Biochemist: The target is ribosome-binding factor A from Gemmatimonadota: MRAPRRRPDQVGETIRQVIADLLLTELRDPRIGFATVTGVLVTPDLSVATVRVSVMGTEEERAQALEGLSSAAGFLRGRVGRALTARIVPELRFELDRGLEHAARINQILSELRPPEPEAPAGDEATEGNPGEPAS

The starting binder is a nanobody, numbered sequentially along its chain: QVQLVESGGGLVQAGGSLRLSCAASGFTSSIGQMAWFRRAPGKEREFVAAIYLGTGYTFYTDSVKGRFTISRDHAKNTVSLQMNSLRPEDTAVYYCATWDQSTNEYYWGQGTRVTVSA

The predicted pose of the binder on its target:
Amino acid sequence: MRAPRRRPDQVGETIRQVIADLLLTELRDPRIGFATVTGVLVTPDLSVATVRVSVMGTEEERAQALEGLSSAAGFLRGRVGRALTARIVPELRFELDRGLEHAARINQILSELRPPEPEAPAGDEATEGNPGEPAS
Amino acid sequence: QVQLVESGGGLVQAGGSLRLSCAASGFTSSIGQMAWFRRAPGKEREFVAAIYLGTGYTFYTDSVKGRFTISRDHAKNTVSLQMNSLRPEDTAVYYCATWDQSTNEYYWGQGTRVTVSA
Repeated sequence: MRAPRRRPDQVGETIRQVIADLLLTELRDPRIGFATVTGVLVTPDLSVATVRVSVMGTEEERAQALEGLSSAAGFLRGRVGRALTARIVPELRFELDRGLEHAARINQILSELRPPEPEAPAGDEATEGNPGEPAS
Repeated sequence: QVQLVESGGGLVQAGGSLRLSCAASGFTSSIGQMAWFRRAPGKEREFVAAIYLGTGYTFYTDSVKGRFTISRDHAKNTVSLQMNSLRPEDTAVYYCATWDQSTNEYYWGQGTRVTVSA
């Protein structure tokens, strides 16, 4: 009887927790800035883990953060291997998660166009943007 | 409930100083990092400074290095931004922010206004 395979989503969550913790407690590269691990996607064969990172800042600051994280990839992979206790440890690749930055930018634009404190609606499909009025 | 509250903003002449504070409450896990951002009129919100609370490491955008200092108060999840040698281009609403690992979301304060007159 072979040991059960680990599921990619379970491996991904372990990797996310390990890297997020190391970012907060051990990484000291000055390029990283304000960076947050938002998710990890692991290939079905467990060979590659794509670590998505949100970095708040300019495009130059985002690029510098990716360089810092990529330069630490071997160190991070070693620590991930200890946490997984697995013979095969995914290769780590880092990419920017622009979804949180995009959503924050949209919220900023909406708050500049509307008074503060609108009541939060129950319906999420209510597009509260009233698109008829962009500033002309 | 999760809250970030900024304070300490105001009007100051160029060359002057202000100290901003950000208090965090309502988080279910320890806050690992806190940051300051600012938004000048007509501009996008930009990063100013961050502190990683476990290591004590601090990070600054280039335009504020040597003038601004982010630090942690020992009393709780509170950080401060000491702003010295202020310039008119530092005029902005200043926001603090943090990442909550339990909800996987950023949290933002409502901001405190800093105006630096020539």

Structural biologist: All the structures and binding outcomes here are predicted rather than measured.

Biochemist: Suppose F59M+Y106T were present. Would the nanobody become a poorer binder?

Structural biologist: Yes, it is predicted to be poorer. In the parent, binder Phe59 rests on target Pro30 and Gly33, while binder Tyr106 lies against target Phe34, Met56 and Leu100 and hydrogen-bonds to Thr36 and Ser54. With both rings replaced, the variant cannot be placed reliably, so we keep the starting sequence.

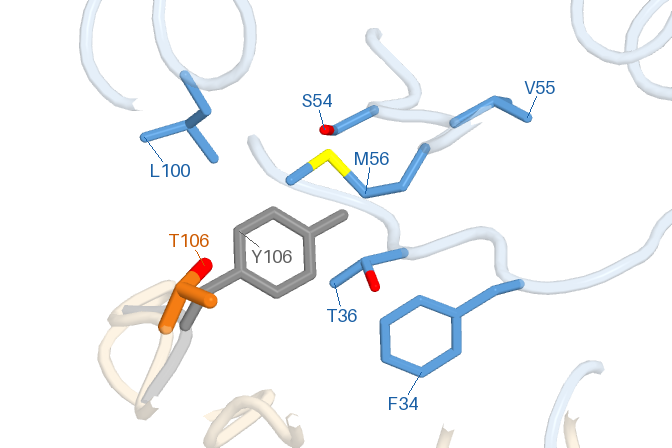
Y106T overlaid on the parent pose, with the old side chain gray, the new one orange, and target residues including Phe34, Ser54 and Met56 blue. Only one of the repeated predictions is pictured each time, with dashes for its possible hydrogen bonds; only those that persist from model to model count as bonds in the text.

Biochemist: Does G54R+N104L damage the interface?

Structural biologist: No, it likely benefits binding greatly. Binder Gly54, in CDR2, only grazes target Leu24, whereas arginine forms a salt bridge with target Asp21. In CDR3, leucine trades asparagine's faint contacts for packing against target Arg16. Either mutation could drive the gain, which comes despite binder Glu44 losing its salt bridge to target Arg105. Both enter the parent sequence.

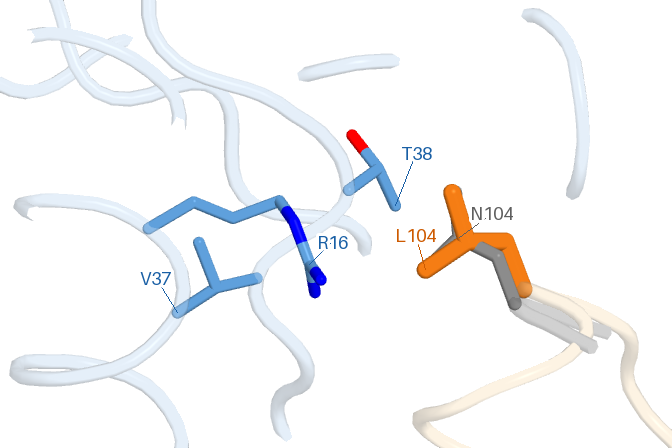
N104L beside target Arg16, Val37 and Thr38.

Biochemist: Is Q33T+Q101E likely to make the binder stickier?

Structural biologist: No, it is predicted to be far less sticky. Binder Gln33, in CDR1, touches target Leu24 and Phe34 and hydrogen-bonds to the Ala35 backbone, while binder Gln101 makes only glancing contact. Threonine may be too short for that bond, but no dependable pose emerges to show it.

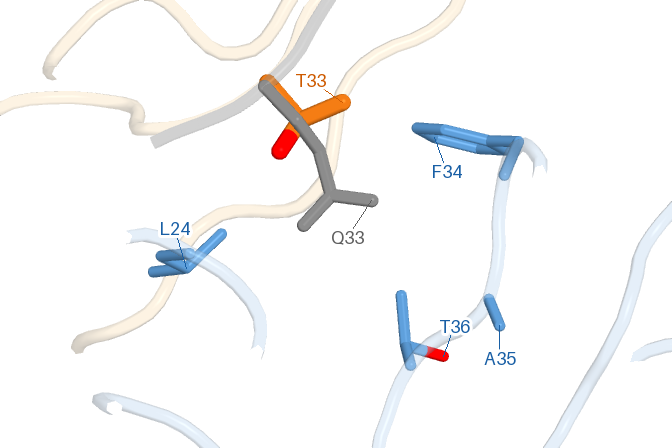
Q33T overlaid on the parent pose, near target Leu24, Phe34 and Ala35.

Biochemist: Where does Q33L alone land relative to the parent sequence?

Structural biologist: Far below it in the predictions, with no settled binding position. Leucine offers similar bulk but cannot hydrogen-bond to target Ala35 through its side chain, which suggests that glutamine's amide matters. Binder Gln33 stays.

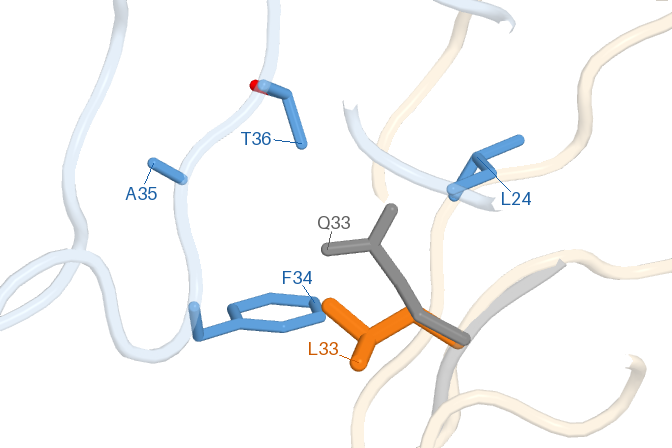
Q33L overlaid on the parent pose, near target Phe34, Ala35 and Thr36.

Biochemist: Could W99V give the binder a tighter hold?

Structural biologist: Yes, the modelled hold is tighter. This CDR3 tryptophan lies against target Thr36, Thr38 and Leu100, whereas valine meets Phe34 and Thr36. Binder Gln101 now packs against target Leu24, and binder Leu104 against target Thr38, so the smaller residue may let the loop settle better. W99V is carried forward.

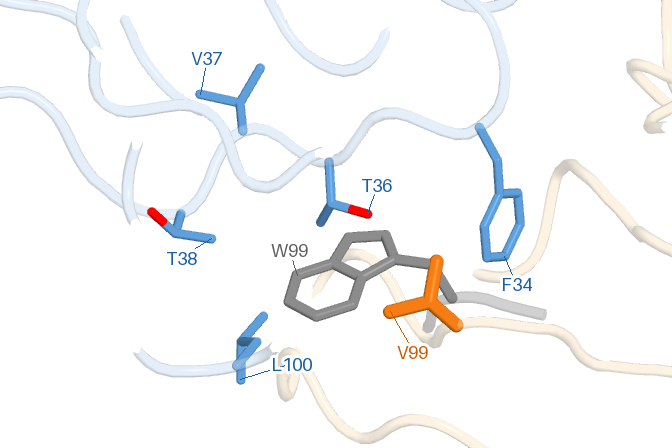
W99V among target Phe34, Thr36, Thr38 and Leu100.

Biochemist: Where does Y57W+V99I stand against the parent sequence?

Structural biologist: Behind it in predicted binding. Tryptophan spreads across the target from Thr25 to Arg28 but gives up binder Tyr57's hydrogen bond to the target Arg28 backbone. Isoleucine keeps valine's contact with target Thr36 and loses Phe34. Hydrogen bonds to target Glu61 and Arg16 also disappear. Either mutation could be responsible, and neither is kept.

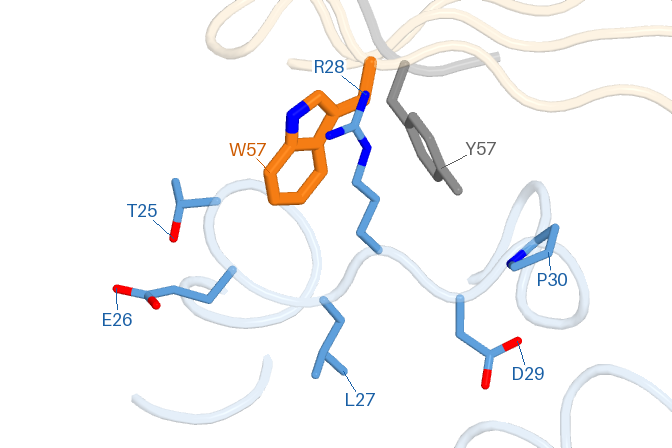
Y57W alongside target Thr25 through Pro30.

Biochemist: Suppose Y106N were present. Would that make a poorer binder?

Structural biologist: Yes, a much poorer one is predicted, and its placement is uncertain. Binder Tyr106 combines ring packing against target Phe34, Met56 and Leu100 with a hydrogen bond to Ser54. Asparagine can form hydrogen bonds too, but probably lacks the reach and nonpolar surface this patch needs.

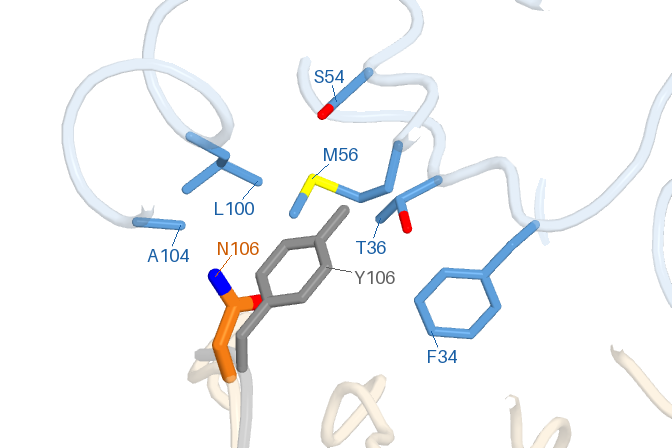
Y106N overlaid on the parent pose, near target Phe34, Ser54, Met56 and Leu100.

Biochemist: Can you tell me whether R54Y+T98Y harms the interface?

Structural biologist: Yes, binding is expected to suffer. Binder Tyr54 leans on target Leu24 and Thr25 but lacks the charge to pair with Asp21, a plausible cost. Binder Thr98 only brushes target Phe34, and tyrosine there finds no consistent partner. Binder Trp108 also loses target Met56, and the parent sequence stands.

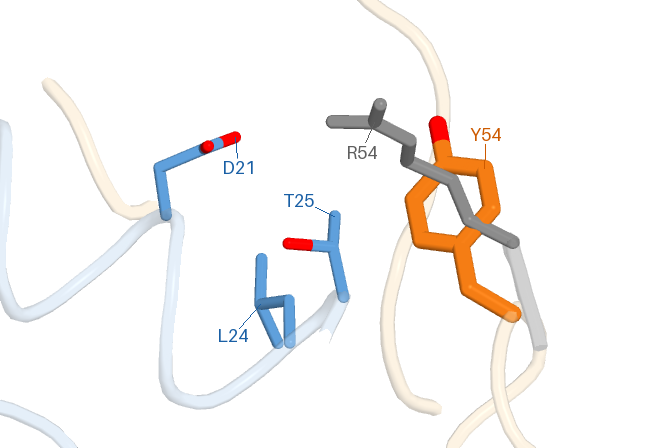
R54Y near target Asp21, Leu24 and Thr25.

Biochemist: Is Y52I+Y57W likely to make it stickier?

Structural biologist: No, the prediction is less sticky. Binder Ile52 retains contact with target Leu24, but loses tyrosine's Leu23 contact and its hydrogen bond to the Gly33 backbone. Binder Trp57 again forfeits the bond to target Arg28, and the pose moves. Broader packing apparently fails to compensate for these losses.

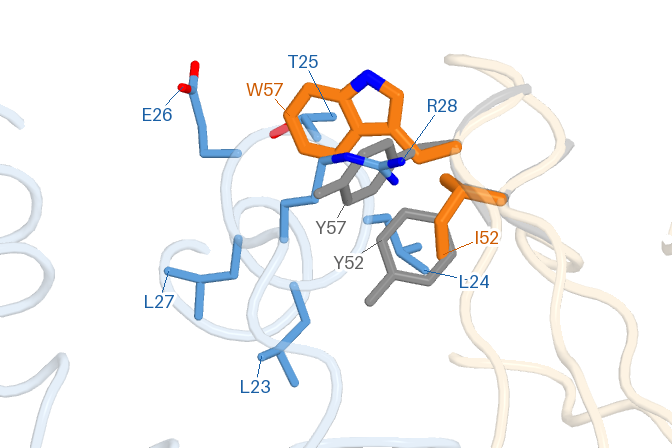
Y52I+Y57W near target Leu23 through Arg28, with the parent overlaid on the new pose.

Biochemist: Where does the G32I variant land?

Structural biologist: Far below the parent sequence, as modelled. Binder Gly32, in CDR1, scarcely reaches target Leu24, yet isoleucine leaves no trustworthy pose. The contacts don't explain this; perhaps the loop needs glycine's small size or backbone freedom.

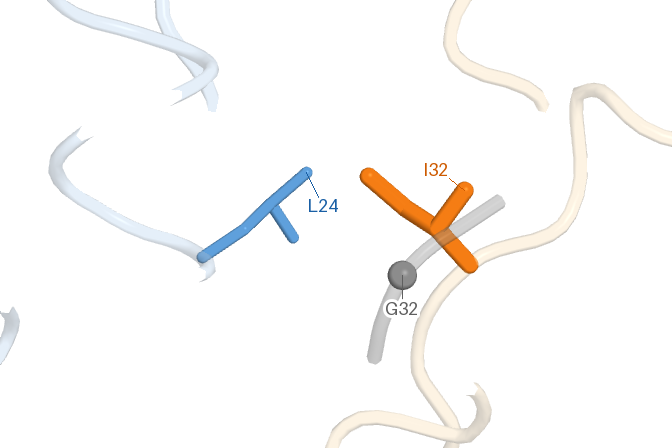
G32I beside target Leu24.

Biochemist: Could T98N+L104R tighten the hold?

Structural biologist: No, the computed hold is much looser. Binder Arg104 keeps leucine's contact with target Thr38 and adds a hydrogen bond to its backbone, but brings positive charge close to target Arg16. Repulsion may outweigh the new bond. The pose also shifts, and binder Asn98, which has no stable target contact, could share the blame.

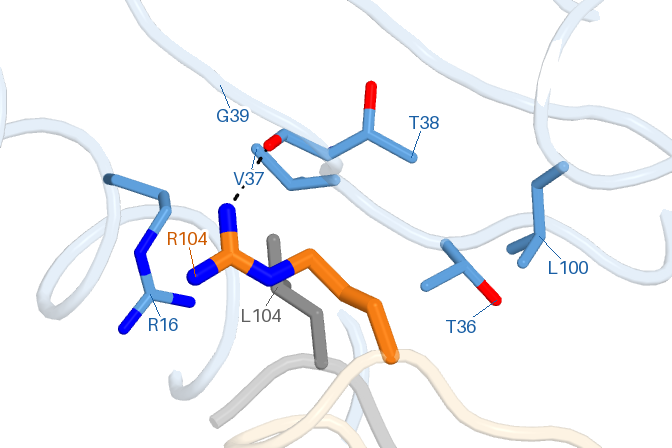
L104R near target Arg16, Thr38 and Leu100.

Biochemist: Where does Y57I+Q101R stand relative to the parent sequence?

Structural biologist: It is predicted to fall behind. Binder Ile57 still touches target Arg28, and binder Arg101 still touches target Leu24, but these positions lose their hydrogen bonds to target Arg28 and Arg16. The nanobody shifts, and its Gln33 parts from target Leu24 and its Arg39 from target Glu112. The mutations' separate effects are unclear, and the variant is set aside.

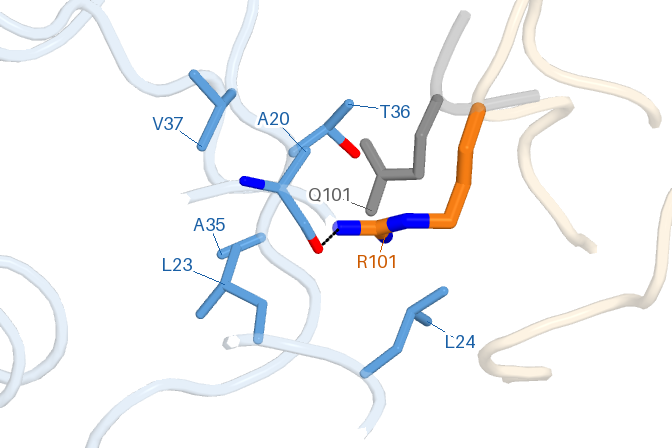
Q101R near target Ala20, Leu24 and Val37.

Biochemist: Suppose it carried Y57W+T98I. Would it bind more poorly?

Structural biologist: Yes, according to the prediction. Binder Ile98, like threonine, only skims target Phe34. Binder Trp57 again exchanges a hydrogen bond for wider contact, and in the altered pose binder Phe59 loses target Gly33. All three variants with this tryptophan fall behind, though none tests it alone.

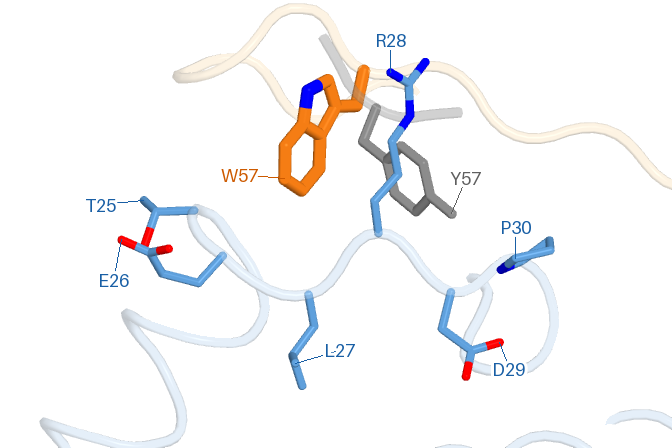
Y57W beside target Thr25, Glu26, Leu27 and Arg28.

Biochemist: Does Y57D+Q101F damage the interface?

Structural biologist: Yes, predicted binding suffers badly. Aspartate removes the ring lying against target Arg28, and phenylalanine adds bulk where binder Gln101 meets target Leu24. An acid near arginine might seem attractive, but no reliable complex emerges, so the cause remains unresolved.

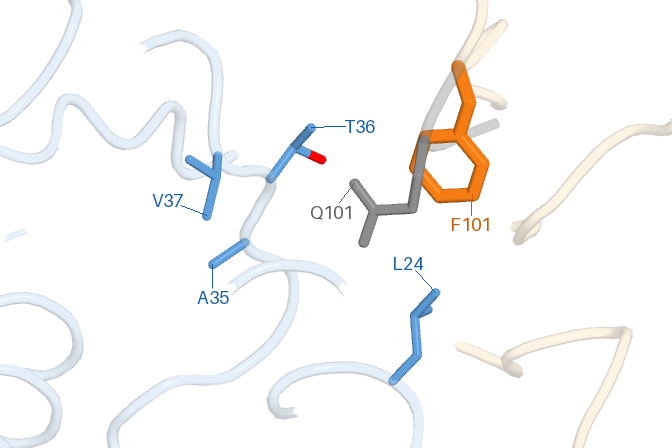
Q101F near target Leu24, Ala35, Thr36 and Val37.

Biochemist: Is Y52R+Y57I likely to make the binder stickier?

Structural biologist: Yes, it is predicted to be stickier. Binder Arg52 keeps tyrosine's packing against target Leu24 and bonds to the backbone of Leu23 as well as Gly33, a suitable role for a side chain rich in hydrogen-bond donors. Binder Ile57 rests on target Arg28 without tyrosine's bond. The pose shifts, with the framework losing target Gln108 and Glu112 while binder Phe47 gains target Gly33 and Glu61. Since Y57I also appears in a poorer variant, Y52R may be the helpful change, though neither is isolated. Both join the parent sequence.

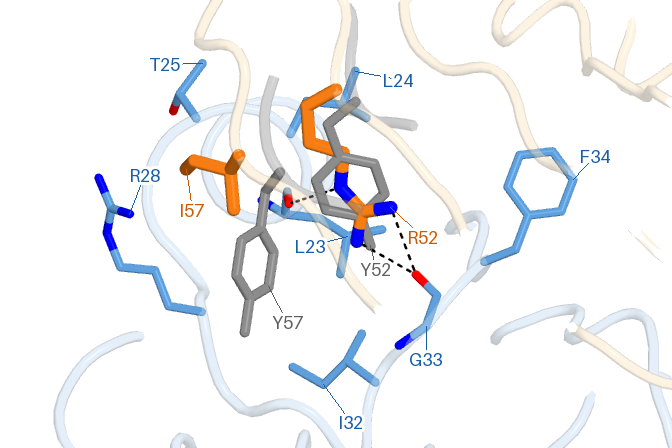
Y52R+Y57I among target Leu23, Leu24, Arg28 and Gly33.

Biochemist: Where does F59Y+L104P land relative to that parent sequence?

Structural biologist: Below it in predicted binding. Binder Tyr59 keeps target Pro30 and Gly33 but exchanges Arg28 for Ile32. Binder Pro104 touches target Thr38 and Leu100 just as leucine does, though it may constrain CDR3. The nanobody moves, and its Phe47 loses target Gly33 and Glu61 while other framework contacts form. No single contact clearly explains the decline.

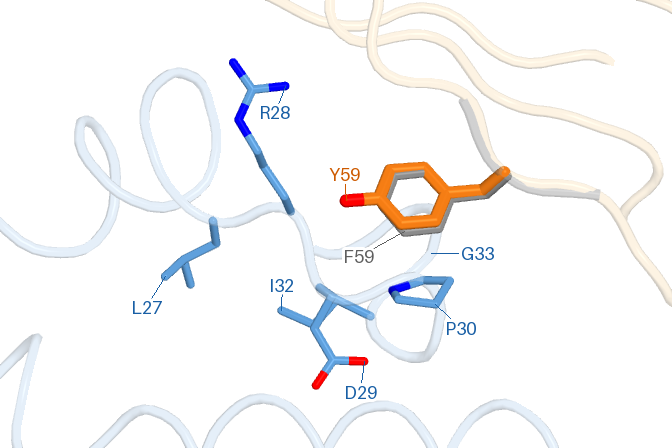
F59Y near target Arg28, Pro30, Ile32 and Gly33, with the parent overlaid on the new pose.

Biochemist: Which sequence ranks highest overall?

Structural biologist: The one carrying Y52R+G54R+Y57I+W99V+N104L, which has a confidently modelled interface and is predicted to bind far better than the start: QVQLVESGGGLVQAGGSLRLSCAASGFTSSIGQMAWFRRAPGKEREFVAAIRLRTGITFYTDSVKGRFTISRDHAKNTVSLQMNSLRPEDTAVYYCATVDQSTLEYYWGQGTRVTVSA

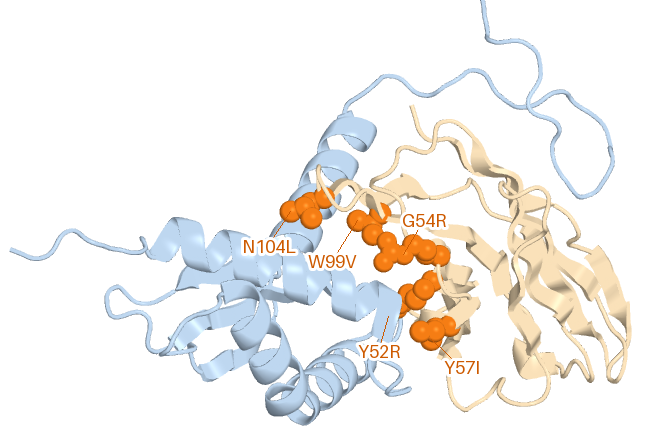
The final complex, with the target pale blue, the binder pale orange and side chains that differ from the start as orange spheres.

Biochemist: So what does this target want from a binder?

Structural biologist: The predictions favor nonpolar cover over target Phe34, Met56 and Leu100, supplied by binder Tyr106, a compact Val99, Leu104 and the framework rings Phe37, Phe47 and Trp108. They also favor well-placed polar groups: binder Gln33 bonding to the target Ala35 backbone, binder Tyr106 to target Ser54, and binder Arg52 to the target Leu23 and Gly33 backbones, with binder Arg54 pairing with target Asp21. Binder Ile57 and Phe59 provide packing along the target's Arg28 loop.

The clearest things to avoid in the binder are bulk at Gly32, loss of the Gln33 amide and loss of the Tyr106 ring. Paired mutations also argue, less directly, against tryptophan at binder position 57 and positive charge at position 104, beside target Arg16.